The starting design is a small three-stranded binder of 64 residues, a minibinder, resting against a DUF971 domain-containing protein from Pseudomonadota. Every structure and every outcome below is computed, not measured at the bench, so whether any of these designs really binds is unknown.

Target sequence: MENSSQVGRWSFRFDPDLTDKLYENTPLPNCDCTDCKNFSAAVDQAFSPPFAFLLRRLGIDKSKPAELCHYGTTGEPMPTNGWFHFVGHLDSGRDAWHQTGENTHFLDPEPFPGIRSIGFTTRLALVPDQFLAHPLVQLEFETVVPWVIPVPLA
Starting binder sequence: MKKYTYDVIVKTDDGIIEPTEELMIKISKEVEKIIKLIMDLETGYIRMKAGDKDIYIRIEEIKN

In silico complex, binder last:
């Protein structure tokens, strides 16, 4: 694994060609709620150019987050965090998820240009089956998704 | 002492559910511990597991 990078406090090795190939075989997220529909319509606005470039450099398909957590009001700018997987090894930098209890973790991210924050972790969640045979790093993000689709009537 | 709002998402194998009153009490206790440990928190994120439930919590400082 010849590619390496440092982003914030994290240093890692990665395989963007293998990551890209795995995403080609990954289905689009199967969530049809209004907030997820808005994310899909707004992804080019929700992810800053620097963050979109980071995703592309890692071989990540920005349309295929493993999870989205929407923490706001439908029809308004939506605080959202989520994560992506990529093939790689986290070599240094304290993991973004700090364990604070037996089953409880607190996020310690770093600011990133044009979105609120990012973090790298080996605490993997919701790994698609096609990724399971590979060493993985998880990229966490926080952003505010602008509201761009019509708001459904209450 | 600063005051905070909590936004809570509870996910199961069958999708998102509304948290019970008992679960909200448990969540509030865990959030209180973290707030005491982390000074000057404006926004924070907590992930918890409780049985088959994944719990995602966003904490935000109430300003004003």
């Amino acid at each position: 694994m010849e590619n390496s990078s440092q982003v914030g406090r994290w240093s890692f090795r990665f395989d963007p060609d293998l990551t890209d190939k795995l995403y080609e075989n990954t289905p689009l997220p199967n969530c049809d709620c209004t907030d997820c529909k808005n994310f899909s319509a707004a992804v080019d606005q929700a992810f800053s150019p620097p963050f979109a470039f980071l995703l592309r450099r890692l071989g990540i398909d920005k349309s295929k987050p493993a999870e989205l957590c929407h923490y706001g009001t439908t029809g308004e700018p939506m605080p959202t965090n989520g994560w992506f997987h990529f093939v790689g090894h986290l070599d240094s930098g304290r993991d973004a998820w700090h364990q604070t209890g037996e089953n409880t973790h607190f996020l310690d991210p770093e600011p990133f240009p044009g979105i609120r924050s990012i973090g790298f972790t080996t605490r993997l969640a919701l790994v698609p089956d096609q990724f399971l045979a590979h060493p993985l790093v998880q990229l966490e993000f926080e952003t505010v998704v602008p509201w761009v689709i019509p708001v459904p009537l209450a | 002492m600063k005051k905070y709002t909590y936004d809570v998402i509870v996910k199961t194998d069958d999708g998102i559910i509304e948290p019970t009153e008992e679960l909200m009490i448990k969540i509030s206790k865990e959030v209180e511990k973290i707030i005491k440990l982390i000074m000057d928190l404006e926004t924070g994120y907590i992930r918890m597991k409780a049985g088959d439930k994944d719990i995602y919590i966003r904490i935000e400082e109430i300003k004003n």

In the predicted complex, binder strand 2 runs along the target, its backbone hydrogen-bonding with the backbones of target residues N103, H105 and L107. From that strand, Y45 packs on the target's Y71, N81 and L107 and hydrogen-bonds to its E142, while R47 packs on W83 and W97 and forms a salt bridge with E140. On strand 1, D7 and I9 lie against target Y71, and K11 pairs with target E67. On strand 3, Y56 covers target C69 and W83, and R58 lies on Y71 and P79, close to the like-charged R116. Binder residues I34, I38 and L41, on helix 1 and the loop after it, meet target F106.

This design is the first reference. A variant replaces it only if it comes out ahead in the prediction.

### Four swaps along strand 2

What happens with G44M + Y45H + R47V + K49T, all on the central strand?

The variant is predicted to be far more harmful than helpful, and the reference stays. No reliable placement emerges, so the new contacts can't be read. At stake were Y45's hydrogen bond to target E142 and R47's salt bridge with target E140. Valine carries no charge to replace the latter, a plausible part of the loss, but the four swaps can't be separated.

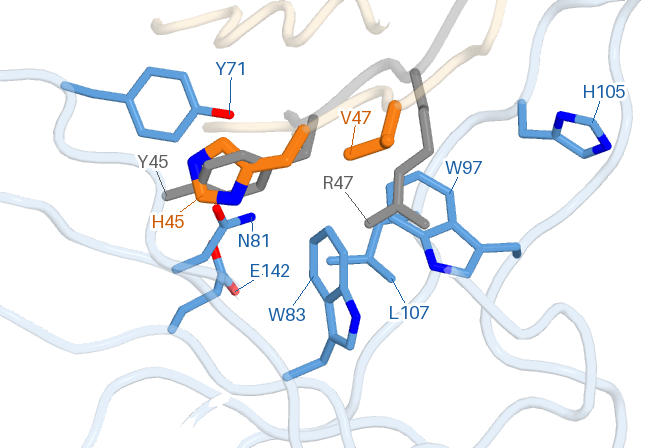
Close-up of Y45H and R47V laid onto the earlier design's pose, with old side chains gray, new ones orange and target residues including Y71, W83, W97 and E142 blue. Here and below, any dashes link polar atoms that lie close in one sampled model; only those that persist from model to model count as bonds in the text.

### Position 7, on strand 1

Can D7F, one large aromatic for a small acid, improve the edge of the interface?

Predicted affinity is lower, and the reference is kept. D7 packed on target Y71; F7 instead packs on target W97, H105 and R123, because the whole binder settles in a different place. The bulky, greasy ring may favor that other placement, at the expense of the original one.

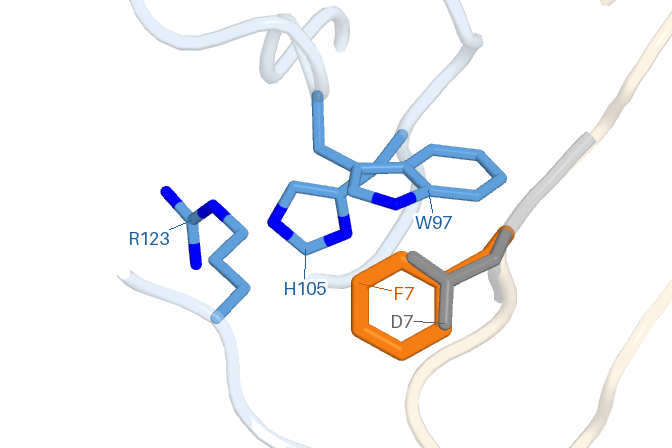
Close-up of D7F in the new pose with the old binder laid onto it, showing target residues W97, H105 and R123.

### Strands 2 and 3 together

Does G44M + Y45L + I57M + R58W, which adds bulk and removes a charge, suit the target?

It comes out behind in the prediction, so the reference doesn't change. L45 still packs where Y45 did, but its hydrogen bond to target E142 is gone. M44 now packs on target F106, while L41 loses that contact. W58 keeps R58's packing on target Y71 and P79. Leucine's lack of a polar group may contribute, though the swaps came as a set.

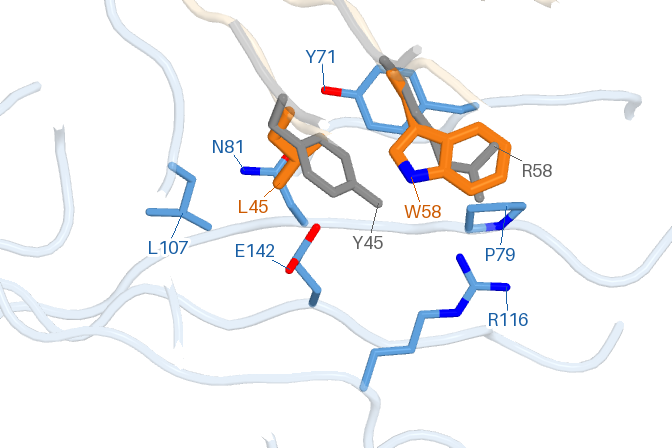
Close-up of Y45L and R58W beside target residues Y71, P79, N81, L107, R116 and E142.

### Charges, and a proline in a strand

How does the binder take K11R + L41E + Y45R + I57P, spread over all three strands and a loop?

This variant is predicted to weaken binding severely; the reference stands. The model finds no dependable way to dock it. Before the swaps, L41 packed on target F106 and Y45 on a patch including target Y71 and L107. Proline also tends to disrupt strands, so I57P may hurt the fold itself, but no single swap can be blamed.

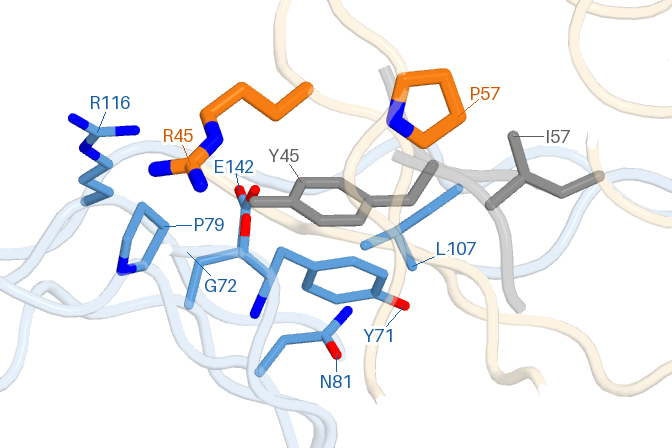
Close-up of Y45R and I57P laid onto the earlier design's pose, near target residues Y71, G72, P79, L107 and E142.

### Helix, strand and edge

Would I34Q + G44H + R47Y + R58W make a better mix of polar and aromatic groups?

Predicted affinity is far lower, and nothing is carried forward. The binding position can no longer be predicted with confidence. I34 had packed on target T100 and F106, and glutamine is a polar replacement beside that aromatic ring. That may matter, as may the loss of R47's charge near target E140; the set doesn't say which.

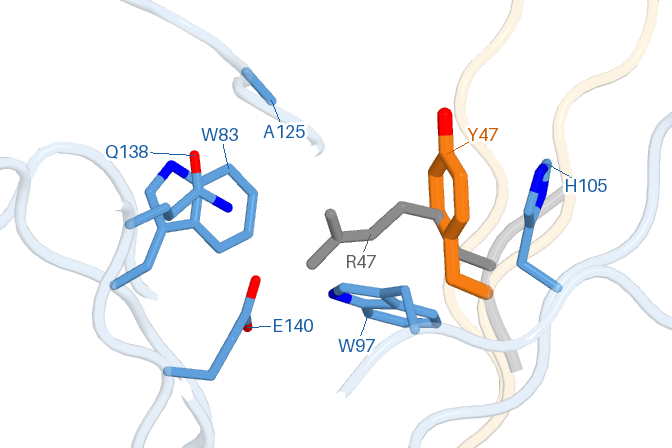
Close-up of R47Y beside target residues W83, W97, H105, A125, Q138 and E140.

### Position 30, on helix 1

What does E30R do, reversing a charge on the helix?

Alone, it is predicted to be very harmful, and the reference remains. In the reference, E30 makes only a light contact with target T104, yet with arginine there the predicted docking falls apart. So slight a contact doesn't explain so large a drop.

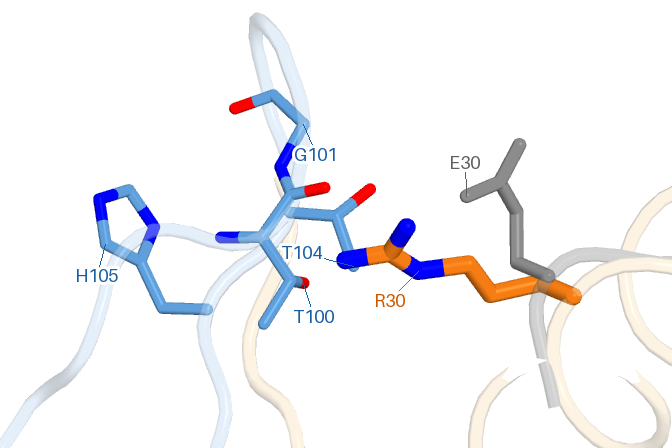
Close-up of E30R laid onto the earlier design's pose, near target residues T100, G101, T104 and H105.

### Position 58, on strand 3

Is the long, charged side chain needed, or will R58A do?

The swap is predicted to be harmless, neither gaining nor losing noticeably, so the reference is retained. A58 still packs on target Y71 but no longer reaches P79. Removing a positive charge near target R116 may offset the lost packing.

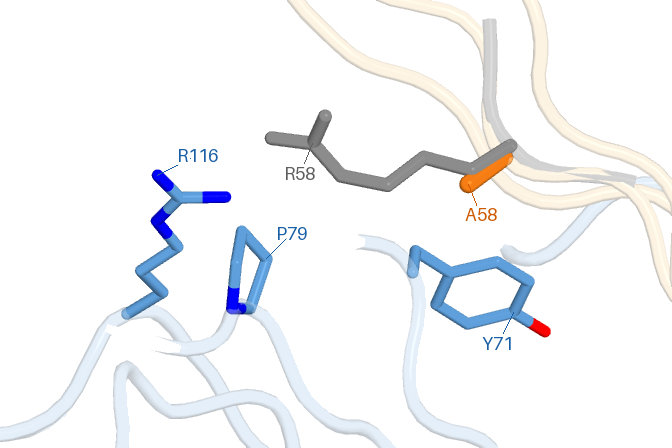
Close-up of R58A beside target residues Y71, P79 and R116.

### Position 33, on helix 1

Lysine and arginine carry the same charge, so does K33R matter?

It is predicted to strengthen binding greatly, and this variant becomes the new reference. K33 had no steady contact with the target; R33 hydrogen-bonds to the backbone of target T100. Nearby, L37 now packs on T100, and Y45 gains a hydrogen bond to target N81. Arginine's larger, hydrogen-bonding head group probably helps it hold on where lysine did not.

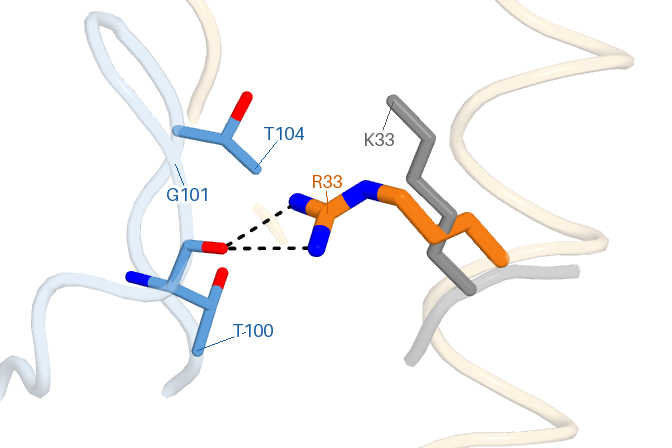
Close-up of K33R beside target residues T100, G101 and T104.

### Position 47, on strand 2

With R33 in place, can R47F trade a charge for an aromatic ring?

The two come out level in the prediction, and the reference is unchanged. F47 gives up the salt bridge with target E140 and the packing on W83, but still packs on W97 and adds R123. The backbone pairing with target H105 survives. Aromatic packing may make up for the lost charge pair.

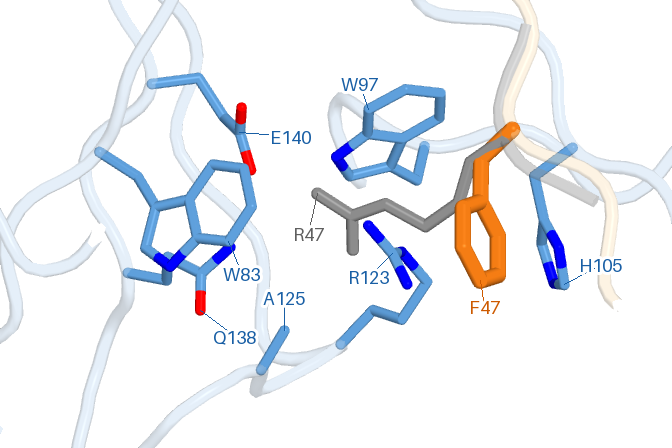
Close-up of R47F beside target residues W83, W97, H105, R123 and E140.

### Strand 1, with position 33 revisited

What comes of I9L + K11Y + R33T + G44M?

The variant falls far behind in the prediction, so R33 and the rest of the reference stay. L9 keeps I9's packing on target C69 and Y71. Y11 exchanges K11's salt bridge with target E67 for a hydrogen bond, and T33 loses the hold on T100's backbone. Threonine is much shorter than arginine, which may explain that loss, but the harm is shared among four swaps.

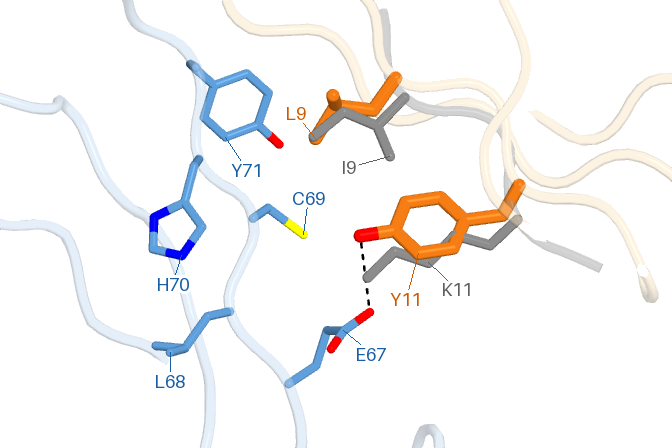
Close-up of I9L and K11Y beside target residues E67, L68, C69, H70 and Y71.

### Greasy helix, trimmed charges

Does E30L + L41M + R47K + R58M fit the surface better?

It is predicted to be strongly harmful, and the reference holds. No trustworthy pose results. In the reference, E30 both packs on and hydrogen-bonds to target T104; leucine can't make that hydrogen bond, a likely contributor. The other three swaps remain possible causes too.

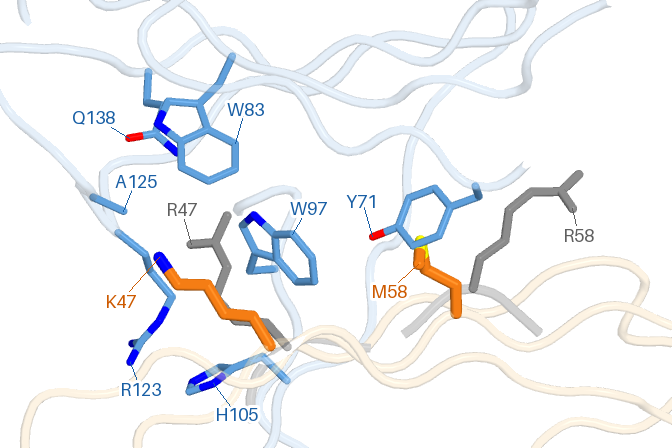
Close-up of R47K and R58M laid onto the earlier design's pose, near target residues Y71, W83, W97, H105 and R123.

### Smaller changes, plus a histidine

How does M24L + T43V + I46V + R47H fare, with one swap on the helix and three on strand 2?

Predicted affinity is higher, and the variant becomes the reference. H47 keeps the packing on target W97 and the backbone pairing with H105, and adds a hydrogen bond to R123, though contact with W83 and E140 is lost. Histidine is both aromatic and polar, which may suit this spot. L24 makes no steady contact, and V43 and V46 touch the target as lightly as before, so credit stays with the group.

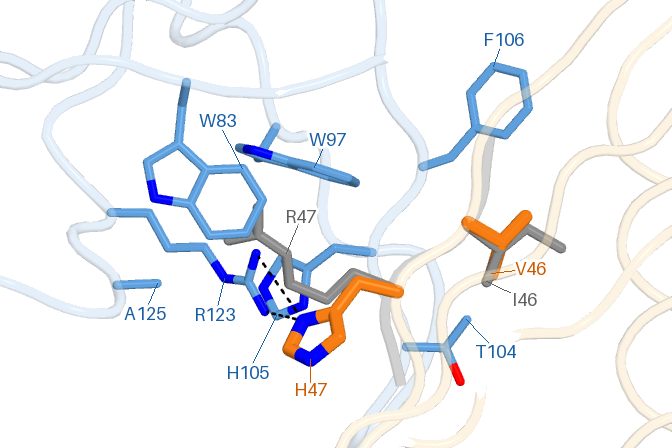
Close-up of I46V and R47H beside target residues W83, W97, H105, F106 and R123.

### Larger side chains on the strands

Can V43I + H47Y + I57Y + R58K build on that reference?

The prediction puts it far behind, and H47 and V43 stay. The modelled complex loses any clear arrangement. Tyrosine at 47 can still be aromatic and polar, so those traits alone don't explain the result, and the contacts offer no further clue.

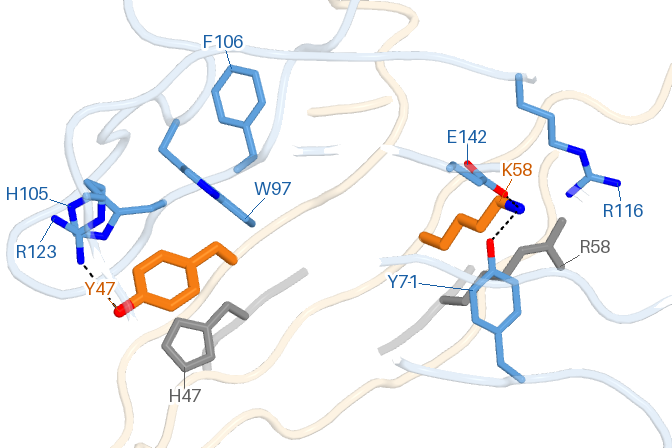
Close-up of H47Y and R58K beside target residues Y71, W97, H105, R116, R123 and E142.

### Position 30 again

Is the negative charge enough, as E30D would test?

Even this mild swap is predicted to weaken binding a great deal, so E30 stays in the reference. E30 packs on target T104 and hydrogen-bonds to it; with D30, the docking becomes uncertain. Aspartate keeps the charge but is shorter, and may not reach.

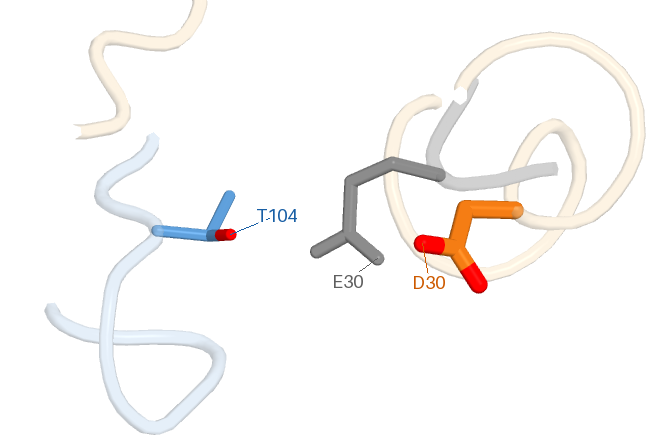
Close-up of E30D laid onto the earlier design's pose, near target residue T104.

### Position 46, on strand 2

What if a small polar residue replaces valine, as in V46S?

Alone, it is predicted to be greatly harmful; V46 is kept. S46 gains a hydrogen bond to the backbone of target H105, but elsewhere E30 lets go of T104, I34 of T100 and L41 of F106. A greasy side chain probably suits this place near F106 better than a polar one.

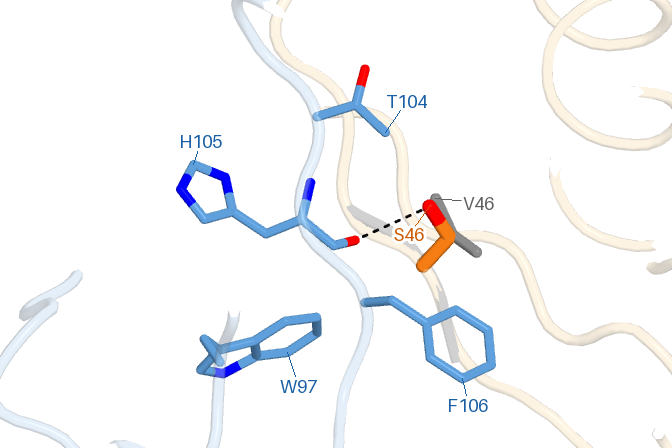
Close-up of V46S beside target residues W97, T104, H105 and F106.

### Four positions around the interface

Does I9H + R33G + I38F + M48Q find new partners?

It finds some, yet lands far behind in the prediction, leaving the reference in place. H9 hydrogen-bonds to the backbone of target H70 but drops its packing on C69, and Q48 hydrogen-bonds to T104. F38 still packs on F106. G33, with no side chain to reach out, loses the hydrogen bond to T100's backbone, a plausible part of the cost.

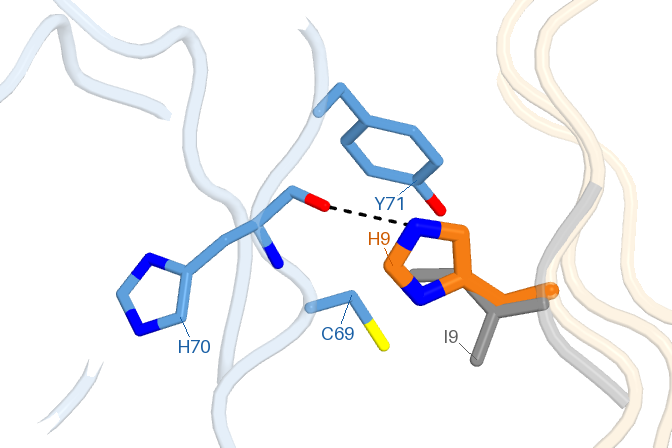
Close-up of I9H beside target residues C69, H70 and Y71.

### A new aromatic, and two prolines

Could E18F + R33Q + V43P + K63P open a fresh contact from the loop?

The variant is predicted to be harmful, and the reference carries on. F18 does pack on target H98, F106 and D108, but the binder has moved to a different pose, and Q33 has no steady contact. Proline at 43 may disturb strand 2; the set leaves that unproven.

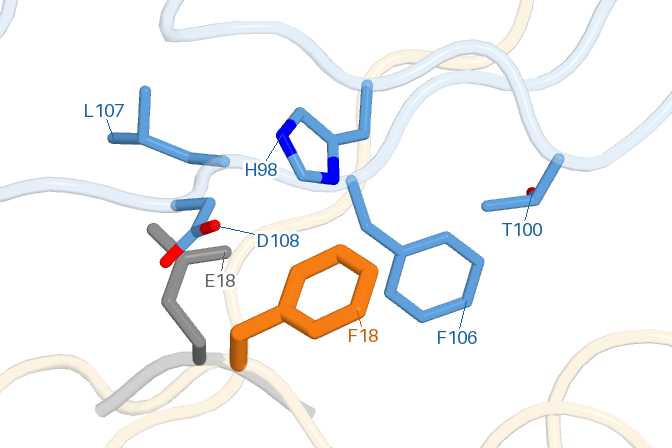
Close-up of E18F in the new pose with the old binder laid onto it, showing target residues H98, T100, F106, L107 and D108.

### Polar groups from helix to strand

What follows from L37E + M39E + Y45N + K49Q?

This one is predicted to be helpful, and it becomes the reference. E37 replaces packing on target T100 with a hydrogen bond. N45 gives up Y71 but hydrogen-bonds to N81 and E142 and keeps its backbone pairing with L107. Q49 keeps its backbone pairing with N103, and E39 touches nothing steadily. Elsewhere, R58 gains a salt bridge with target E142, D7 a hydrogen bond to G72's backbone, and R33 one to T100 itself. The smaller N45 may leave E142 more available to R58, but the gain belongs to the set.

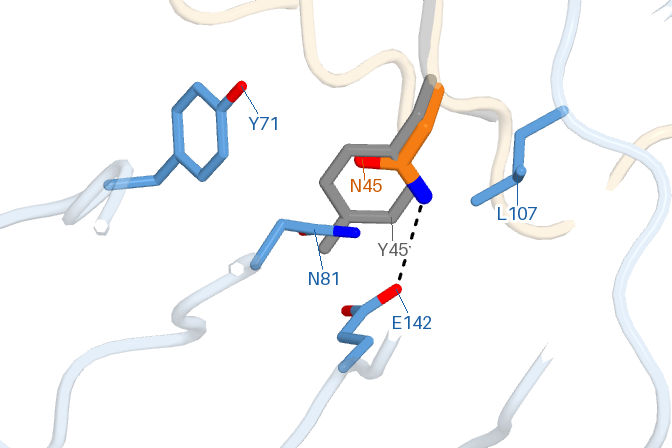
Close-up of Y45N beside target residues Y71, N81, L107 and E142.

### The design that results

The last reference is the overall best, and its predicted affinity is far higher than the starting design's.

Final binder sequence: MKKYTYDVIVKTDDGIIEPTEELLIKISKEVERIIKEIEDLEVGNVHMQAGDKDIYIRIEEIKN

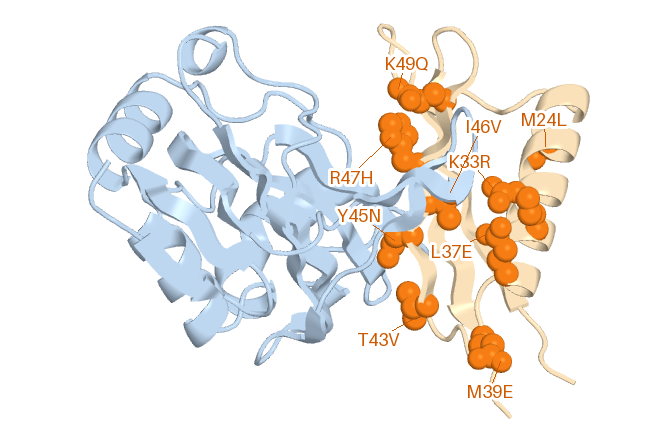
The whole final complex, with the target pale blue, the binder pale orange and the side chains that differ from the start shown as orange spheres.

### What this target wants from a binder

The predictions favor an arginine at binder position 33, where it can hold target T100; this is the clearest gain, since K33R was tried alone. They also favor glutamate at 30, near target T104: both arginine and the shorter aspartate are costly there on their own.

Along strand 2, the predictions favor a greasy residue at 46 and a side chain at 47 that packs on target W97. Histidine at 47 appears in a successful set and phenylalanine is neutral alone, but tyrosine fails in company, so not every aromatic is a safe choice. At 45, asparagine's hydrogen bonds to N81 and E142 look promising, though its swap was never isolated.

Around target F106, greasy residues at 34, 38 and 41 remain in the best design. I9 against C69 and Y71, K11 against E67, and Y56 against C69 and W83 remain too; Y56 was never varied, and the evidence for the others comes from mixed sets. R58 can shrink to alanine without predicted loss in the starting design, but its later salt bridge with E142 is a reason to keep it.

What to avoid, on these predictions, is a bulky aromatic at 7, which shifts the pose, and a polar serine at 46. Bulk at G44 and proline within the strands appear only in losing sets, so they call for caution rather than a firm rule.